The target was a DUF5017 domain-containing protein from Bacteroidota.

Target sequence: MKKLIYLFLFAFIASSAFMSCDDDEPSSPFKTVMLGAQENTTIDGFYSINLDKTYTLVEAAANQATIDLFCYYDGDKNKMTLTSPGANIAGVFTGDNAPENWEIQDTTYFHQLESTVLSVEQFDALTAVSPIETYYSEVDPKRKAKELAVDDLYAFITEDNYYGIFKVVSVIEGATGSVEFKYIIKK

Starting minibinder sequence: QLDANLSAEQIRQLAAMLKQMTKQEGKNDDGPNATPEQRQLRRELRRFLKRAMRRQREQAAQQ

Co-folded model of the target and the binder:
Amino acid sequence: MKKLIYLFLFAFIASSAFMSCDDDEPSSPFKTVMLGAQENTTIDGFYSINLDKTYTLVEAAANQATIDLFCYYDGDKNKMTLTSPGANIAGVFTGDNAPENWEIQDTTYFHQLESTVLSVEQFDALTAVSPIETYYSEVDPKRKAKELAVDDLYAFITEDNYYGIFKVVSVIEGATGSVEFKYIIKK
Amino acid sequence: QLDANLSAEQIRQLAAMLKQMTKQEGKNDDGPNATPEQRQLRRELRRFLKRAMRRQREQAAQQ
Repeated sequence: MKKLIYLFLFAFIASSAFMSCDDDEPSSPFKTVMLGAQENTTIDGFYSINLDKTYTLVEAAANQATIDLFCYYDGDKNKMTLTSPGANIAGVFTGDNAPENWEIQDTTYFHQLESTVLSVEQFDALTAVSPIETYYSEVDPKRKAKELAVDDLYAFITEDNYYGIFKVVSVIEGATGSVEFKYIIKK
Repeated sequence: QLDANLSAEQIRQLAAMLKQMTKQEGKNDDGPNATPEQRQLRRELRRFLKRAMRRQREQAAQQ
């Protein structure tokens, strides 16, 4: 009886120790996020870069000051968009919590990168010390990243002056669809 | 850095001004862009607004 209990406890401790050993791995400088469009009820549509947290519409409206971007489906173009609250999107969300009704509409600006400026391979090779801020341009930045396709690259700047680059990883068109993106940020 | 205490009315006025500036820029994605300097100023004013609103909430919670 006592020997069997000790062997069982030893197996638990050993399993925990193996899981703890992975905590020393260097973290990737990238994050990957999936956001749902306006009618998606299983995937949150709103995101805080600073907190690395997704929000539902109701939650985002209660936390307006930290929301950097959200996803929506453009039905006229049958295309997905990542947008800032500062784009003041109207007619997509309904009710008092719609972003057009927010008191605080933080603005993220986007600049699409052509493959001659940064390729997907060069993006995936970026590190925490890469000069990623040099890819953002103050010439005609947009408040939306429209008509998203897999492997599209955008440089961006947040309301808090955080520079970043994102790559589109997956796209499911539709008001119940989603966009998945991988990004690196310099705070 | 702006560090003045604002009244509740002044906070509401600043928020309305910043929302109107944002709304004007959002009418057309290809419409007139603010200059880099104007965008930076707006970011500083919005950060100031957020600080002022946080102070207001903290004062209300002490009542």

Every structure and binding outcome here is a prediction from a modelled interface, not a measurement.

## Candidate 1: K50->W

K50->W, in the binder's second helix, was predicted to be severely damaging. The lysine had formed a salt bridge with target D106 and rested against target A65, hydrogen bonding to its backbone. With tryptophan, the binder could not be placed reliably on the target. A bulky, neutral ring probably could not stand in for the charged amine. The starting design remained the incumbent.

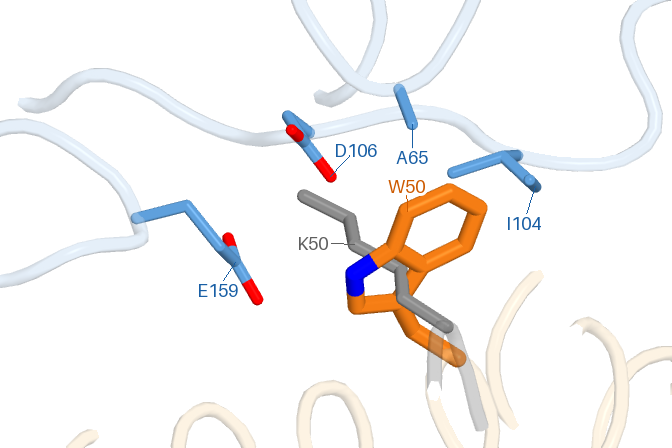
K50->W with the old side chain in gray, the new one in orange, and target A65, I104, D106 and E159 in blue. In every panel, a dashed line is a polar contact in that particular model; the text follows the consensus of the predictions, so the two can differ.

## Candidate 2: E9->A

Predicted binding was essentially unchanged by E9->A, in the binder's first helix. Neither glutamate nor alanine made a lasting contact with the target, which probably explains the indifference. Elsewhere, binder D29 stopped touching target K144. The change was not kept.

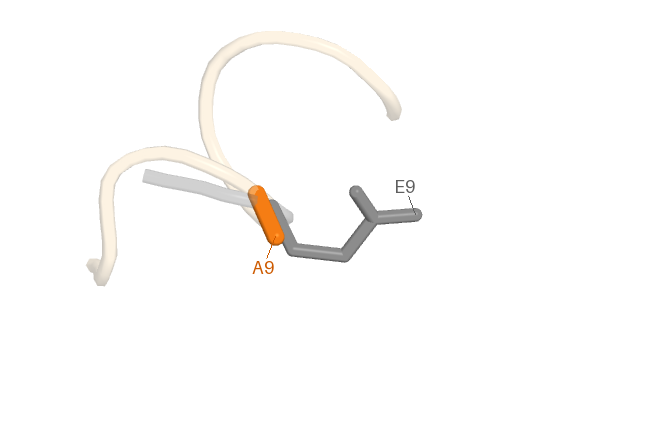
E9->A, with no target residue near enough to draw.

## Candidate 3: R39->G

With R39->G, in the second helix, predicted binding was sharply reduced. The arginine had lain against target Y109 and P141 and held target E138 through a salt bridge and a hydrogen bond to its backbone. Glycine has no side chain to do this and can also loosen a helix. No dependable bound arrangement emerged, and the incumbent stayed.

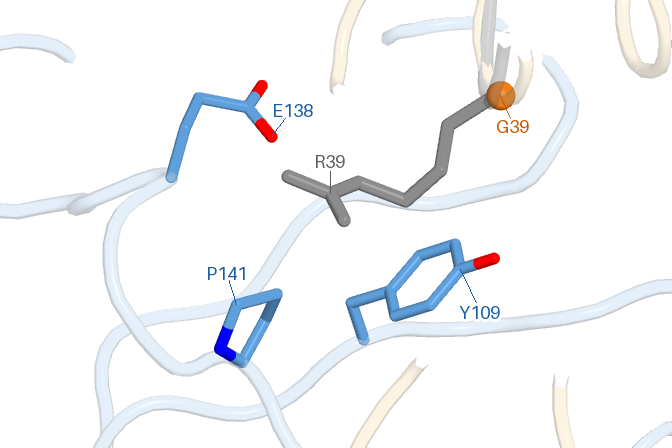
R39->G beside target Y109, E138 and P141.

## Candidate 4: R39->Y

R39->Y was inferior to the incumbent by the score. Tyrosine still touched target Y109 and P141 and hydrogen bonded to E138, but the salt bridge was gone, as was binder P36's contact with E138. New contacts from binder R43 to target I157 and T158, and from binder L49 to target I104, did not compensate. The site appeared to favor a positive charge, and R39 was retained.

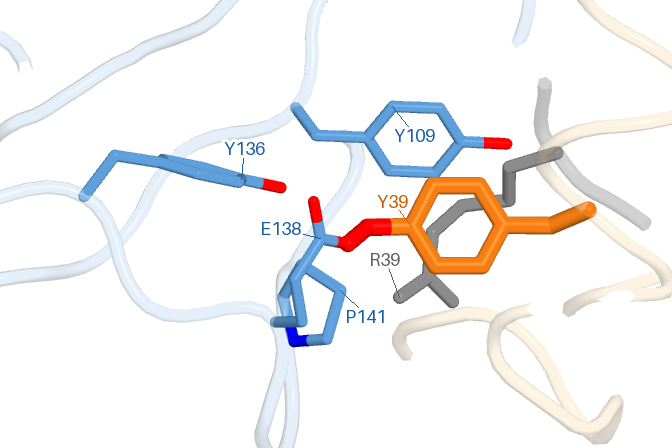
R39->Y among target Y109, Y136, E138 and P141.

## Candidate 5: R46->M

R46->M, midway along the second helix, was predicted to be tolerated. Arginine had touched target D106 and formed a salt bridge with target E159, whereas methionine lay against I104 and E159. Binder R43 gained a salt bridge to target E138, while binder D29 lost one to target K146. Gains and losses may have balanced, and the change was not adopted.

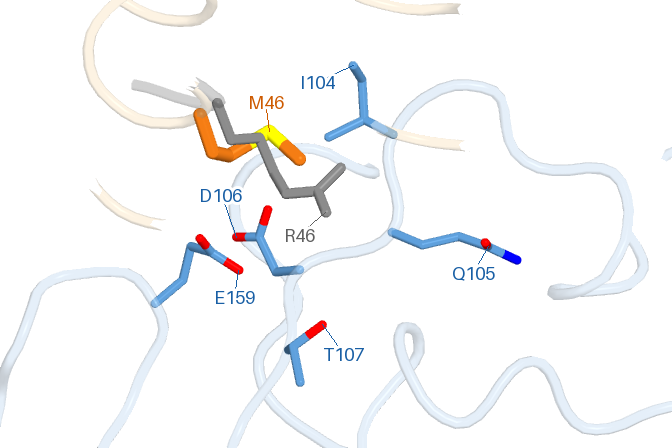
R46->M near target I104, Q105, D106, T107 and E159.

## Candidate 6: M53->H

Further along the second helix, M53->H reduced predicted binding. Histidine touched target I104 just as methionine had, and binder R46 added a contact with target Q105, so the contacts did not explain the decline. A polar ring may simply be a poorer neighbor for isoleucine. The incumbent was kept.

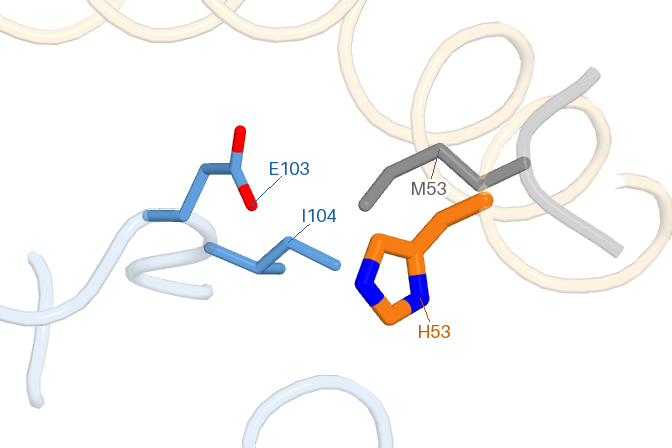
M53->H next to target E103 and I104.

## Candidate 7: M53->R

M53->R was predicted to be advantageous. The position gave up its nonpolar contact with target I104 and formed a salt bridge with neighboring E103, while binder D29 lost its contact with target K144. Arginine is long and, unlike histidine, reliably charged, which probably let it pair with the glutamate. This candidate became the incumbent.

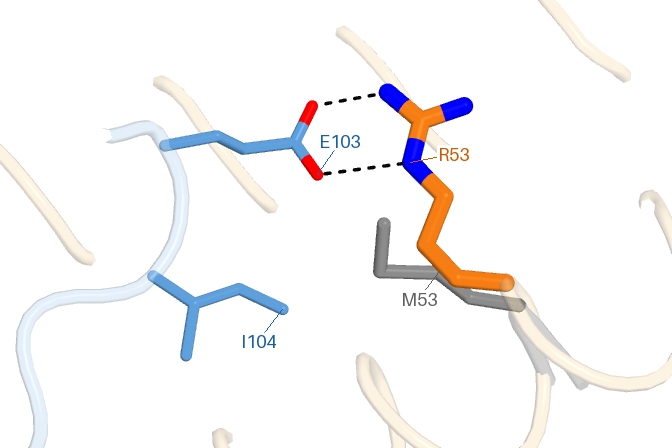
M53->R next to target E103 and I104.

## Candidate 8: K50->L

By the score, K50->L was far inferior to the new incumbent. Leucine preserved the contacts with target A65 and I104, but not the hydrogen bond to A65's backbone or the salt bridge with D106. Binder R46 took over those bonds, yet binder R39 lost contacts with target E138 and P141, and binder R42 lost its hydrogen bond to target Y109. As with tryptophan, the result suggested that nonpolar bulk could not replace the amine. K50 stayed.

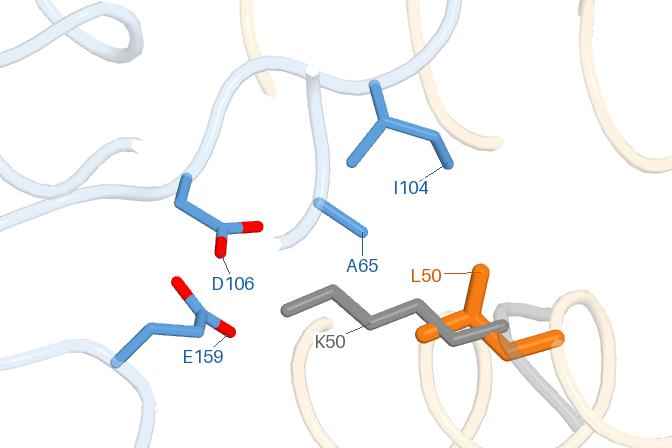
K50->L with target A65, I104, D106 and E159.

## Candidate 9: R46->K

R46->K was predicted to be strongly damaging. Lysine kept the salt bridge with target E159 and the hydrogen bond to Q105's backbone, but no longer lay along target I104, Q105 and D106. Binder D29 gained contacts with target R143 and K144. The lost packing may have mattered, though the contacts did not account for so large a drop. The change was discarded.

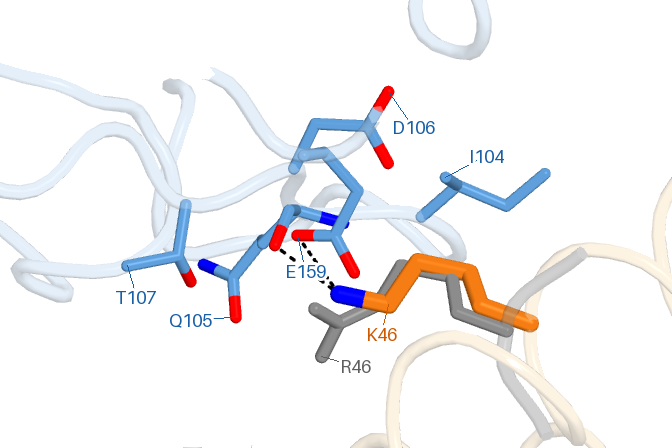
R46->K near target I104, Q105, D106, T107 and E159.

## Candidate 10: R39->Y

R39->Y was tried again, now alongside R53, and predicted binding was greatly reduced. This time the modelled complex was too uncertain to assign contacts to the tyrosine. Loss of the salt bridge with target E138 was again a plausible cause, but why the penalty grew was unclear. The incumbent stood.

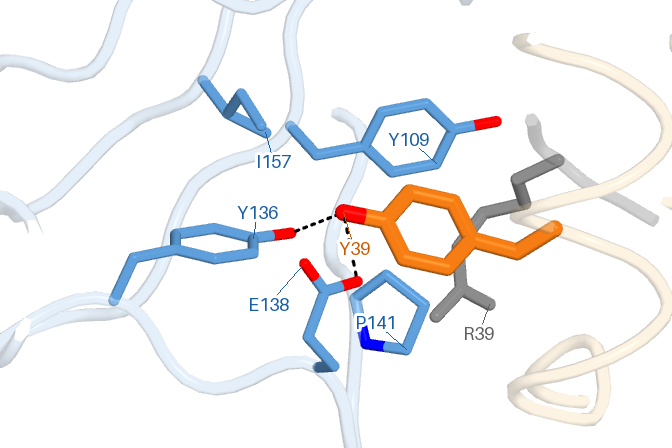
R39->Y among target Y109, Y136, E138, P141 and I157.

## Candidate 11: R46->E

The candidate carrying R46->E was far inferior by the score. It settled into no trustworthy position on the target. The change put a negative charge where arginine had met the acidic target residues D106 and E159, so repulsion was a likely cause. It was not carried forward.

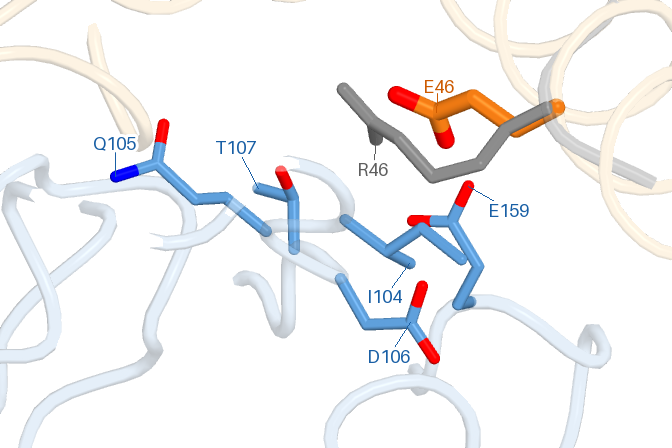
R46->E laid onto the earlier design's pose, with target I104, Q105, D106, T107 and E159.

## Candidate 12: R46->N

Predicted binding was improved by R46->N. Asparagine gave up the salt bridge with target E159 and the bond to Q105's backbone, and instead hydrogen bonded to both D106 and E159. Binder L49 came against target I104, while binder R42 lost its hydrogen bond to target Y109. A neutral amide can donate hydrogen bonds to carboxylates, which may be why it suited this acidic spot. N46 joined R53 in the incumbent.

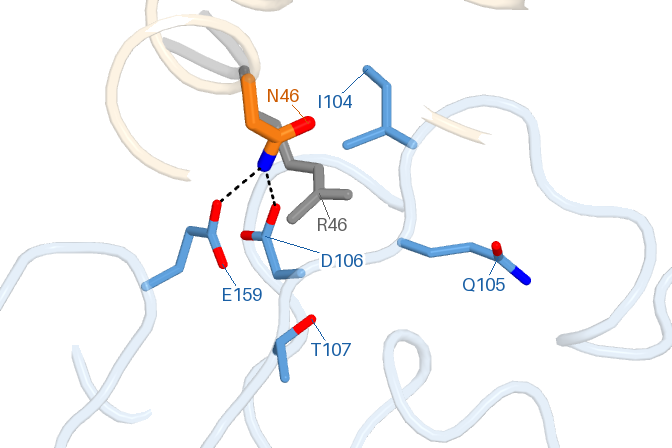
R46->N near target I104, Q105, D106, T107 and E159.

## Candidate 13: P32->V

P32->V, in the loop between the binder's helices, was superior by the score. Proline had touched target D140 and P141, whereas valine nestled against Y109, P141 and R143. Binder D30 formed a backbone-to-backbone hydrogen bond with target R143 and touched K144, and the backbone of binder G31 also bonded to R143. Hydrogen bonds from binder T22 to target R143 and binder D30 to target K142 were lost, as was binder R39's contact with P141. Removing proline's rigid ring may have let the loop fit more closely. V32 was carried into the incumbent.

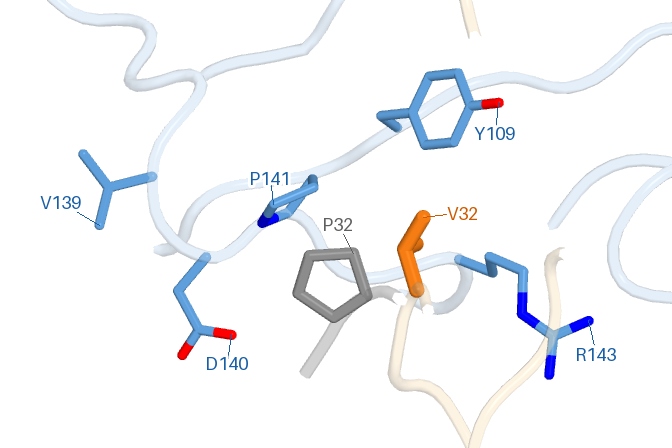
P32->V against target Y109, V139, D140, P141 and R143.

## Candidate 14: G31->R

In the same loop, G31->R was predicted to be damaging. Glycine's backbone had hydrogen bonded to target R143, but arginine found no consistent partner, and binder D29 lost its salt bridge with target K144. Gains elsewhere, including the restored bond from binder T22 to target R143, did not offset this. The loop may have needed glycine's flexibility, or the added charge may have been unwelcome near the target's basic residues. G31 was retained.

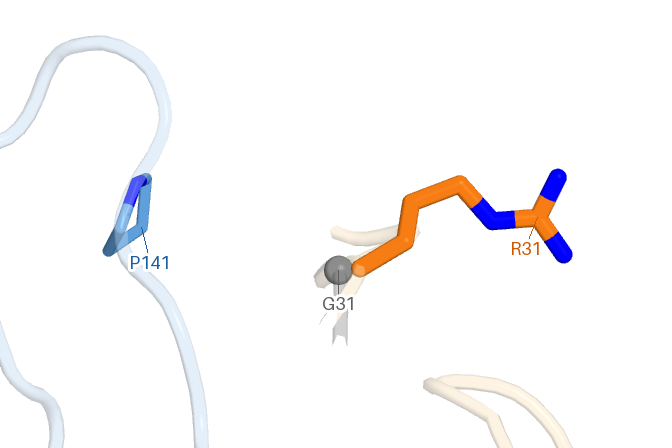
G31->R beside target P141.

## Candidate 15: Q38->R

Q38->R, early in the second helix, left predicted binding about unchanged. Neither side chain engaged the target persistently, so the new charge probably had nothing to act on. The incumbent was not replaced.

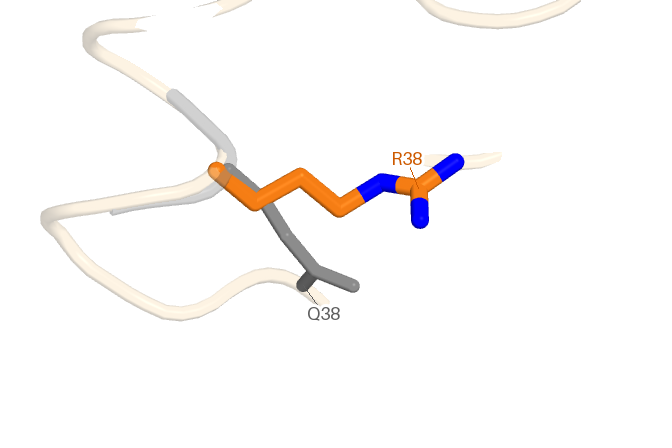
Q38->R, with no target residue close enough to show.

## Candidate 16: N46->R

The reversion N46->R was predicted to be tolerated. In place of asparagine's hydrogen bonds to target D106 and E159, arginine touched both, formed a salt bridge with E159 and bonded to Q105's backbone. Asparagine's earlier advantage was thus not evident with V32 present, for reasons the contacts did not reveal. The incumbent kept N46.

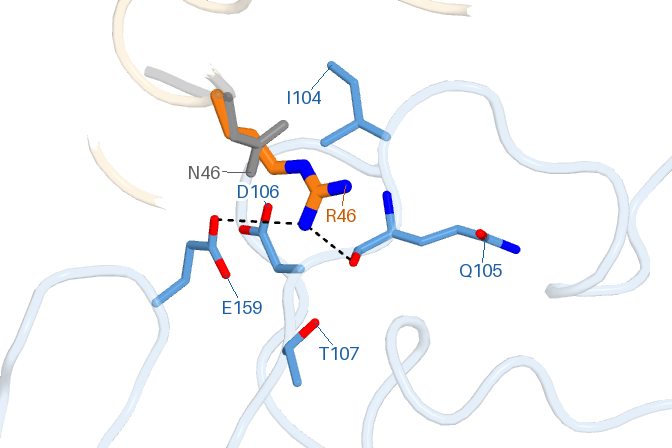
N46->R near target I104, Q105, D106, T107 and E159.

## The final design

The best design overall was candidate 13, carrying P32->V + R46->N + M53->R. Its predicted binding was greatly improved over the start, and its interface was modelled with confidence.

Final sequence: QLDANLSAEQIRQLAAMLKQMTKQEGKNDDGVNATPEQRQLRRELNRFLKRARRRQREQAAQQ

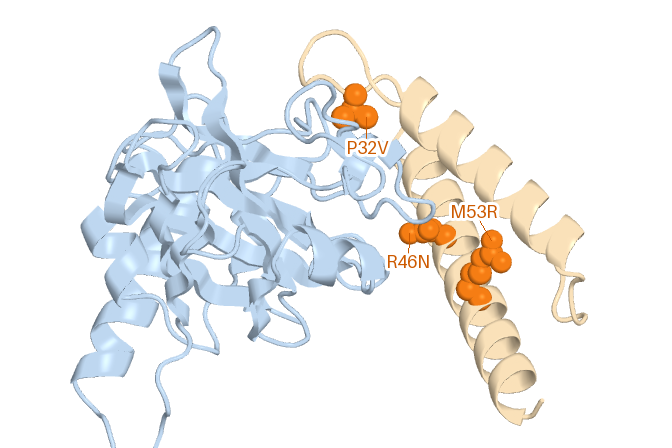
The final complex, with the target pale blue, the binder pale orange, and the changed side chains V32, N46 and R53 as orange spheres.

## What the target wanted from a binder

The predictions favored a second helix that offered long, positive side chains to the target's acids: binder R39 to E138, K50 to D106 and R53 to E103. Every replacement tried at 39 or 50 reduced predicted binding. Binder position 46, facing target D106 and E159, did not need a charge, and asparagine, arginine and methionine were each workable in the designs where they were tried.

In the binder's loop, the predictions favored valine at 32 against target Y109, P141 and R143, and glycine at 31. Binder D29 and D30 paired with the target's K144 and K146 patch. In the first helix, A15 met target E103, K19 the backbone of E100 and W102, T22 met G86, and E25 met Y109. These aspartates and first-helix contacts were never varied, so their importance remained untested.

The predictions argued against glycine or tyrosine at binder position 39, nonpolar residues at 50, glutamate or lysine at 46, histidine at 53 and arginine at 31. The changes at 9 and 38, which did not engage the target, made little predicted difference.